A binder at this site on the cyclin-dependent kinases regulatory subunit had to cover two kinds of surface: β-strands bearing aromatic and greasy side chains, and flanking loops that mixed more such residues with acidic ones. The chemical problem was to bury the nonpolar parts without leaving the carboxylates and histidines short of polar partners. Every structure and binding outcome described here was computed from models of the complex, and none was measured.

Target sequence: MAHKQIYYSDKYFDEYYEYRHVMLPRELSKQVPKTHLMSEEEWRRLGVQQSLGWVHYMIHEPEPHILLFRRPLPKDQQK

Starting nanobody sequence: QVQLVESGGGLVQPGRSLRLSCAASGYTISGLLVAWYRQAPGKQRELVASILGEDIKYYADSVKGRFTISRDNGKNTVYLQMNSLKPEDTAVYYCNVNAYSYWGQGTQVTVSS

In silico complex, binder last:
């Protein structure tokens, strides 16, 4: 089964976190759990490749193919 | 200190337009998922539209083609342009920054002749 590319957004920031969203191809999005936020092991199993510390922090139910990630900024970068 | 303030509501006749604003103060909302919800008396709050980043937009079927969500990161503000308003659009409209579960106080939109 051929997967289309997983799309990784540029990062965006508020005062405490850096953020990224990841857009899954349609076939992968069917495997996203509807009832819980994914652990690192779970989203790596889907093929998401990113550095440590990213947390799947919310589900946007109308668009389940979009995974929303954040991680804390280093303290020296917090406002 | 951290506030979301909705504005732009009012009483209008069917077929008219309103533009709602959701301005954040005390924190940055650039790029974040921001959503507009509405709640009519006796009904549950329903999602109307959302914006993620610059151009990832969602609309409920009931408003698609009539409402447009947009953002101005320089003003830390998200907008909802509501065209061709119908009496069924009557509700209090709330904006929400889902990353923190922040909500504004709401702005009343009333569409009646």
């Amino acid at each position: 089964m051929a997967h289309k590319q997983i799309y990784y957004s540029d990062k965006y920031f508020d005062e405490y976190y850096e953020y990224r969203h990841v857009m899954l191809p349609r076939e992968l999005s069917k495997q996203v759990p509807k009832t819980h936020l994914m652990s690192e092991e779970e989203w790596r199993r889907l093929g998401v490749q990113q550095s440590l510390g990213w947390v799947h922090y919310m589900i946007h139910e109308p668009e389940p193919h979009i995974l929303l990630f954040r991680r804390p900024l280093p303290k020296d970068q917090q406002k | 200190q951290v506030q979301l303030v909705e504005s732009g509501g009012g009483l209008v006749q069917p077929g008219r337009s309103l533009r709602l604003s959701c301005a954040a103060s005390g924190y940055t909302i650039s790029g974040l998922l921001v959503a507009w919800y509405r709640q009519a008396p006796g009904k549950q709050r329903e999602l109307v539209a959302s914006i993620l980043g610059e151009d990832i937009k969602y609309y409920a079927d009931s408003v698609k083609g009539r409402f447009t969500i947009s953002r101005d990161n320089g003003k830390n503000t998200v907008y909802l342009q509501m065209n061709s308003l119908k009496p069924e659009d009557t509700a209090v409209y709330y904006c929400n920054v889902n990353a923190y579960s922040y909500w504004g106080q709401g702005t009343q939109v009333t569409v009646s002749s």

Residues were numbered sequentially along each chain, without an antibody numbering scheme. At the start, the binder's CDR1 lay against target residues Y12, D14, E15 and Y19 and extended to M58 and H60. CDR2 covered the target's H21, I66, L68 and the loop from H60 to E63, while CDR3 reached its D14, Y17, Y19, Y57, M58 and R70. Each variant was made from the running best and compared with it.

G31R/L33M/K57T/Y100G was predicted to improve binding and became the running best. In CDR1, G31 had only grazed the target's Y12, whereas arginine lay against it, as suits a long, flat-ended cation beside an aromatic ring. M33 kept the leucine's contacts with the target's M58 and H60, and position 57 in CDR2 stayed marginal to the target's E63. In CDR3, Y100G gave up hydrogen bonds to the target's D14 and Y19 and contact with its Y17, a loss the combination evidently tolerated.

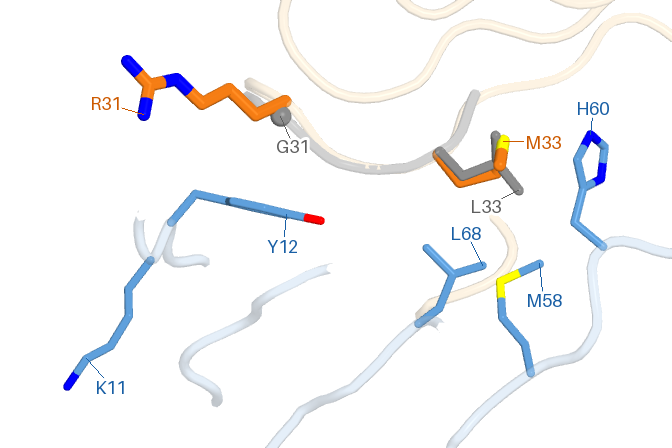
L33M and G31R near the target's Y12, M58 and H60, with old side chains in gray, new ones in orange and target residues in blue. Each close-up shows one of several predicted models, with close polar atoms joined by dashes; the description keeps to bonds found in a majority of the models.

With the reversion R31G, predicted affinity fell. Glycine again hardly reached the target's Y12. Because this change was made alone, it suggested that covering that ring had supplied at least part of the earlier gain, and R31 was retained.

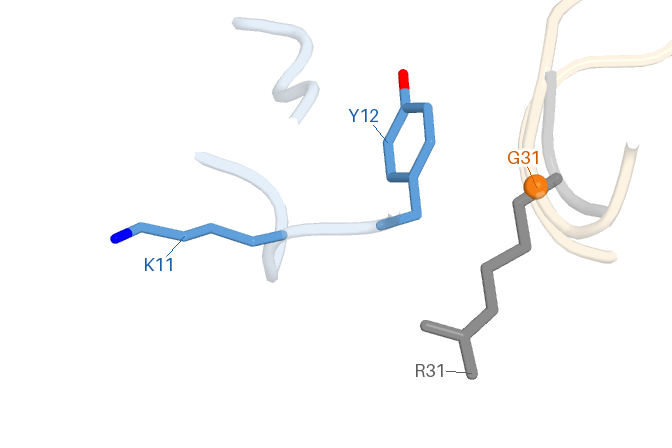
R31G beside the target's K11 and Y12.

R31F/L32A/I56R was predicted to weaken binding severely. The variant could not be placed reliably on the target, so its new contacts were unknown. It had altered the binder's cover for the target's Y12, Y19 and H21 all at once. Shortening L32 may have left a gap beside the tyrosines, but no single change could be blamed.

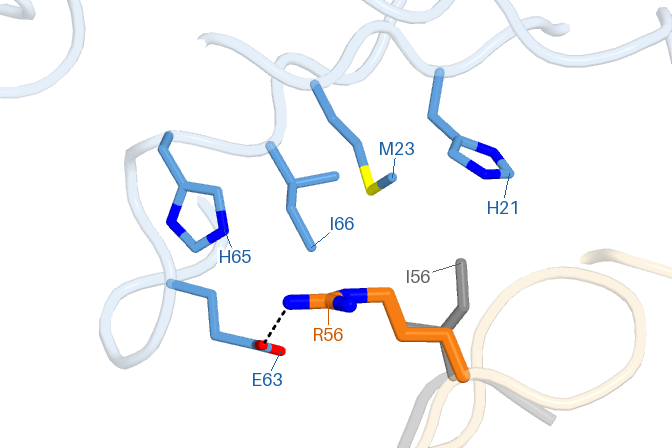
I56R among the target's H21, M23, E63, H65 and I66.

Y27F alone made the modelled interface deteriorate sharply, leaving no trustworthy binding mode. In the running best, this CDR1 tyrosine rested against the target's D14 and hydrogen-bonded to it. Phenylalanine lacks only the hydroxyl, so the carboxylate had probably lost a polar partner it needed.

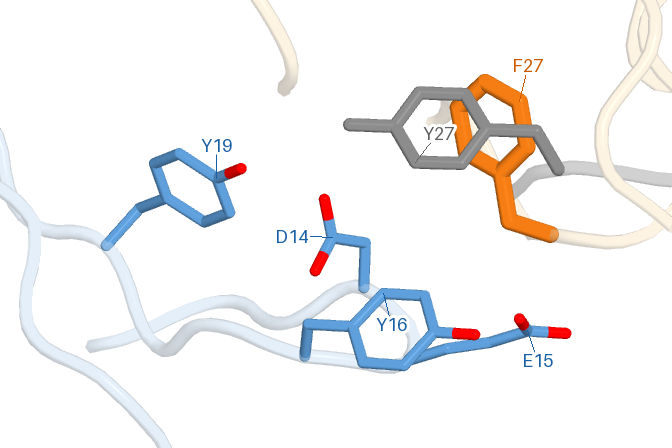
Y27F near the target's D14, E15, Y16 and Y19.

Predicted affinity dropped steeply for M33F/S50G/Y58R, whose position on the target was uncertain. In the running best, M33 touched the target's M58 and H60, while in CDR2 S50 hydrogen-bonded to H60 and Y58 lay over P62 and E63. Glycine could not supply the serine's hydroxyl, and the other changes may have spoiled the fit around the same loop.

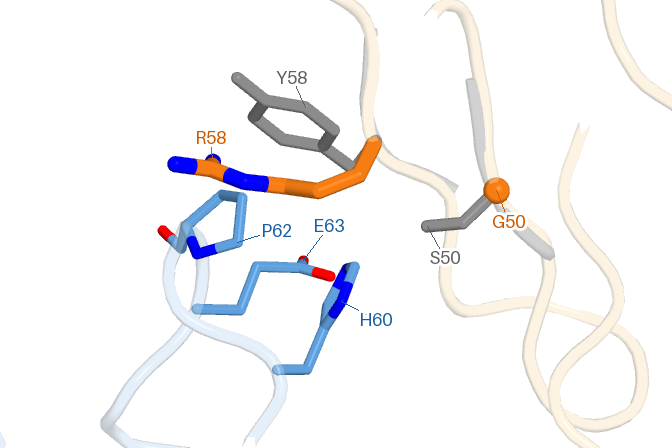
Y58R and S50G by the target's H60, P62 and E63, with the variant laid onto the earlier design's pose.

L32A/M33L/N98I/A99G was also predicted to impair binding greatly, and it gave no dependable complex. Binder residues L32 and A99 had both touched the target's Y19, and A99 had made a backbone hydrogen bond to its R70. Trimming both may have uncovered Y19. The effects of M33L and N98I, both next to the target's M58, could not be separated out.

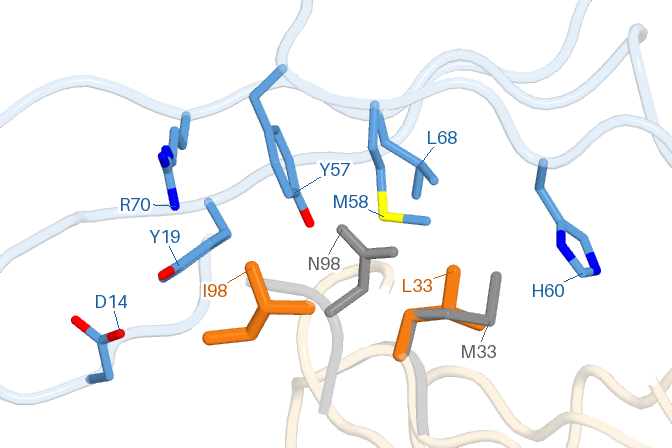
M33L and N98I near the target's Y57, M58 and H60, with the variant laid onto the earlier design's pose.

For T28K/Y58N/A99Y, the modelled interface deteriorated badly and the docking became unreliable. T28 in CDR1 had held the target's E15 through side-chain and backbone hydrogen bonds, which a lysine might not reproduce despite its complementary charge. The variant also removed the binder's ring over the target's P62 and added bulk beside its Y19, and either could have contributed.

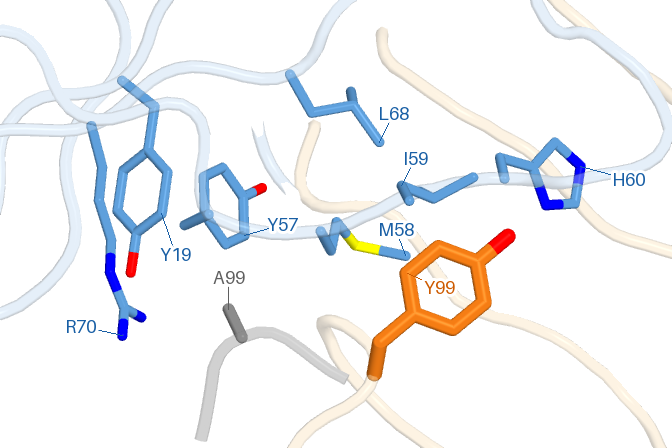
A99Y near the target's Y19, Y57 and R70, with the variant laid onto the earlier design's pose.

N98L was predicted to strengthen binding and was carried forward. Both side chains at this CDR3 position touched the target's M58, but leucine offered a hydrocarbon surface of similar size in place of a polar amide, a likely better match for methionine. The binder's M33 also gained contact with the target's L68.

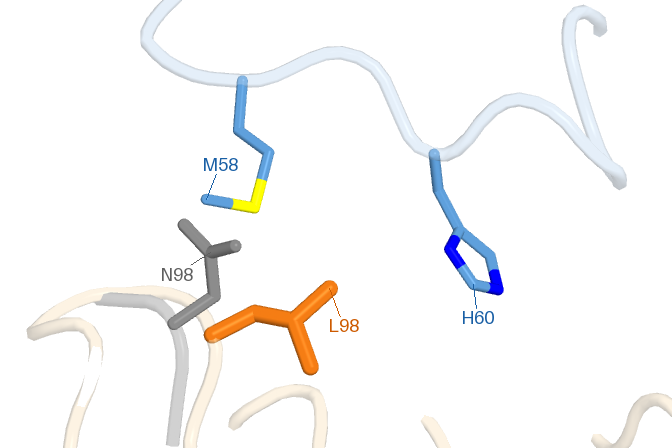
N98L beside the target's M58 and H60.

Y27Q/T28G/R31H/L52I brought a large fall in predicted affinity, with no credible placement to inspect. It replaced the binder's partners for the target's D14, E15 and Y12 together, and reshaped the CDR2 leucine that touched the target's H21, I66 and L68. Disturbing so much of CDR1 was one plausible cause.

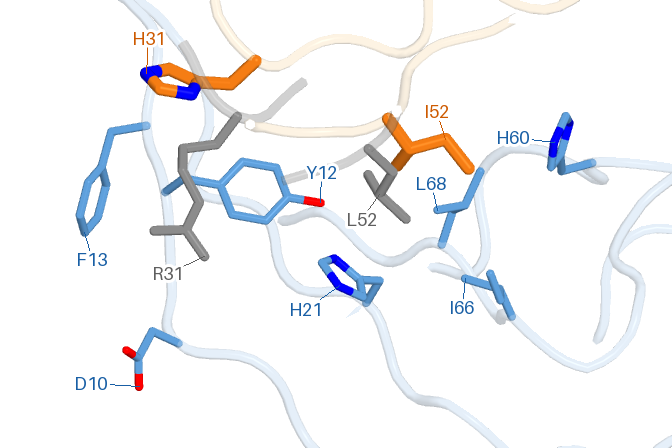
L52I and R31H near the target's Y12, H21, I66 and L68.

On its own, L52I was predicted to impair binding, though less drastically. Isoleucine kept contact with the target's H21 but lost I66 and L68. Branching closer to the backbone apparently shortened its reach toward that hydrophobic patch in this setting.

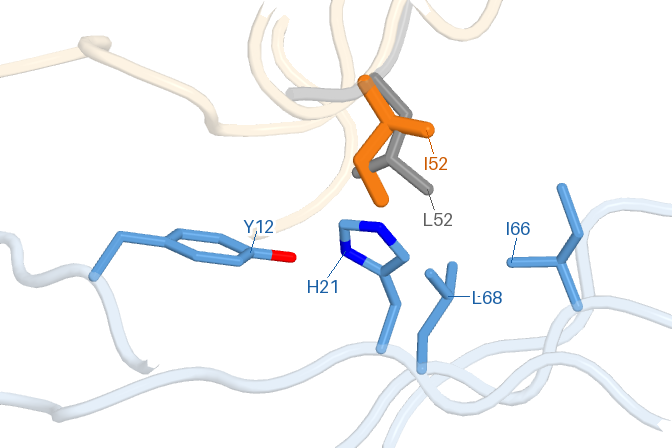
L52I facing the target's H21, I66 and L68.

T28H/S50Y/I56V was predicted to weaken binding greatly, and the model settled on no convincing arrangement. The small binder hydroxyls that had bonded to the target's E15 and H60 gave way to rings, which may not have fitted. The residue against the target's H21 was shortened as well.

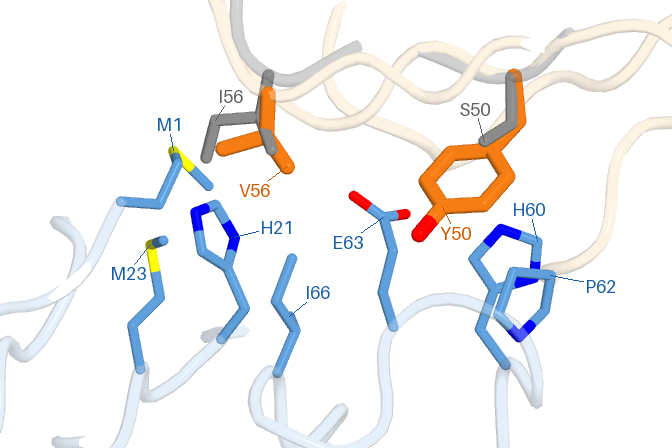
I56V and S50Y near the target's H21, H60 and P62, with the variant laid onto the earlier design's pose.

Predicted affinity fell far with Y27H/R31N/L52F/I56A, again without a reliable complex. The binder's contacts with the target's D14 and Y12 passed to shorter side chains, and both CDR2 residues against the target's H21 changed size. The cause could not be assigned among them.

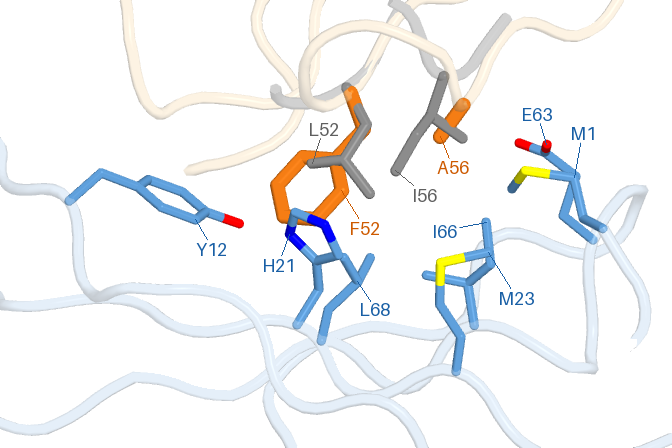
L52F and I56A near the target's H21, I66 and L68, with the variant laid onto the earlier design's pose.

The single change I56Y made the modelled interface deteriorate severely. Isoleucine had rested against the target's H21, but the tyrosine variant could not be positioned with confidence. The larger ring may have been hard to accommodate with the rest of the binder unchanged, although no new contacts were available to confirm this.

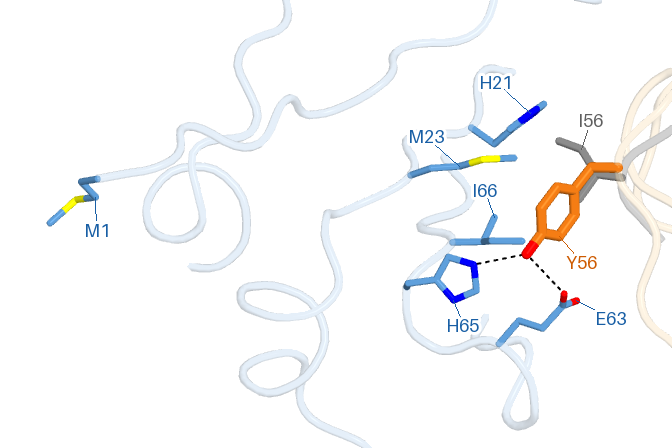
I56Y among the target's H21, M23, H65 and I66.

Y27K/L52I/I56Y was predicted to improve binding and became the running best. K27 formed a salt bridge with the target's D14 in place of the tyrosine's hydrogen bond. I52 touched the target's H21 and I66, while Y56 lay against its M23 and I66 and hydrogen-bonded to H65. Elsewhere, the binder's T28 gained contact with D14, framework L47 reached H60, and S50 bonded to E63. Its M33 lost the target's L68, and A99 lost the backbone bond to R70.

Both CDR2 changes had been unfavorable singly, so their effects depended on context. The salt bridge may have anchored the complex, or I52 may have made room for Y56. Y27K was never tried alone, which left the credit unresolved.

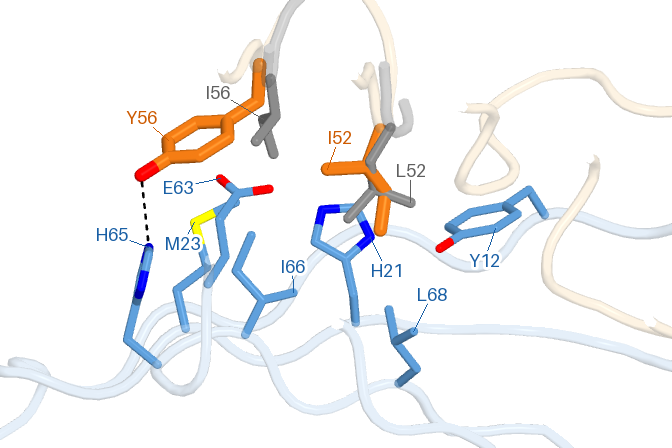
L52I and I56Y near the target's H21, M23, H65, I66 and L68.

G26Y/R31W/L32W/A99L was predicted to impair binding heavily and yielded no dependable placement. G26 had only brushed the target's E15, while R31, L32 and A99 covered its Y12, Y19 and Y57. All the replacements were larger, so crowding was a reasonable but unconfirmed explanation.

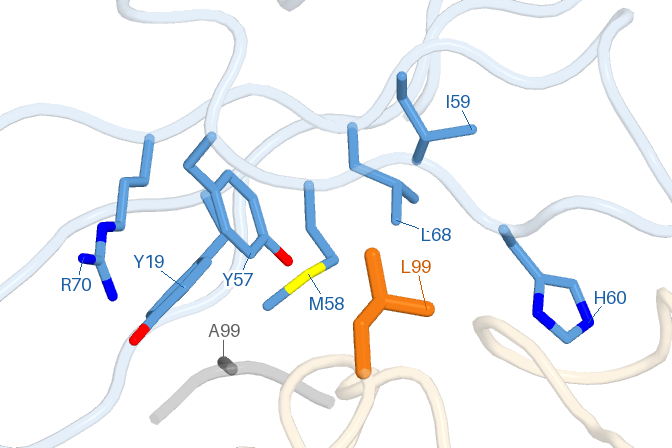
A99L near the target's Y19, Y57 and R70, with the variant laid onto the earlier design's pose.

With L32F, predicted affinity fell. Phenylalanine kept the leucine's contacts with the target's Y12 and Y19 and added F13, but the binder's T28 lost its contact with D14 and its hydrogen bonds to E15. The ring seemed to gain nonpolar contact by displacing a more valuable polar attachment nearby.

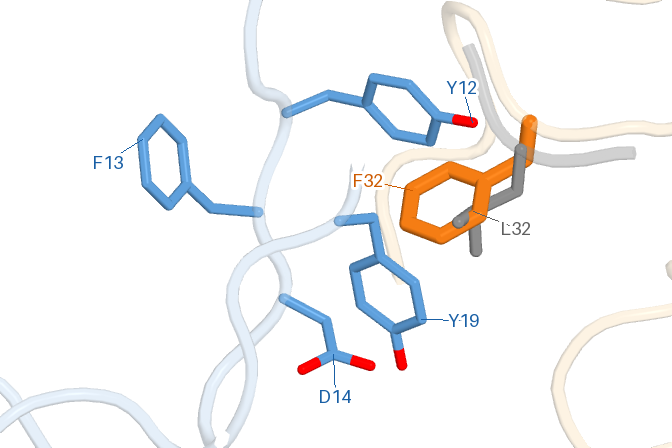
L32F among the target's Y12, F13, D14 and Y19.

The best design overall carried Y27K/G31R/L33M/L52I/I56Y/K57T/N98L/Y100G. Its modelled interface was confident, and it was predicted to bind far better than the starting nanobody.

Final sequence: QVQLVESGGGLVQPGRSLRLSCAASGKTISRLMVAWYRQAPGKQRELVASIIGEDYTYYADSVKGRFTISRDNGKNTVYLQMNSLKPEDTAVYYCNVLAGSYWGQGTQVTVSS

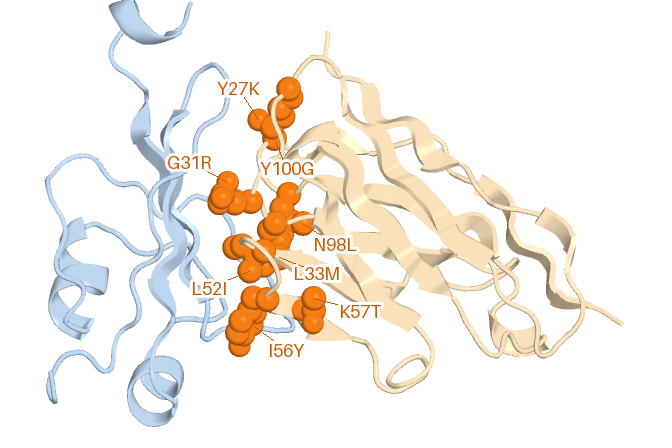
The whole final complex, with the target in pale blue, the binder in pale orange and side chains that differ from the start as orange spheres.

At the target's acidic loop, the predictions favored polar partners: a lysine at binder position 27 for D14, and T28 for E15. Beside these, they favored R31 over the target's Y12 and a medium-sized L32 between Y12 and Y19. Around the target's M58 and H60, the preferred design used nonpolar M33, L47 and L98 together with the small hydroxyl of S50. It also kept Y58 over the target's P62 and a small A99 against Y19 and Y57, though these were never changed singly. The target's H21, M23 and I66 were covered by I52 and Y56, which were favored only together and alongside K27. The predictions argued against a purely nonpolar ring facing D14, leaving Y12 uncovered, and adding bulk at binder position 32 at the expense of the bonds to E15.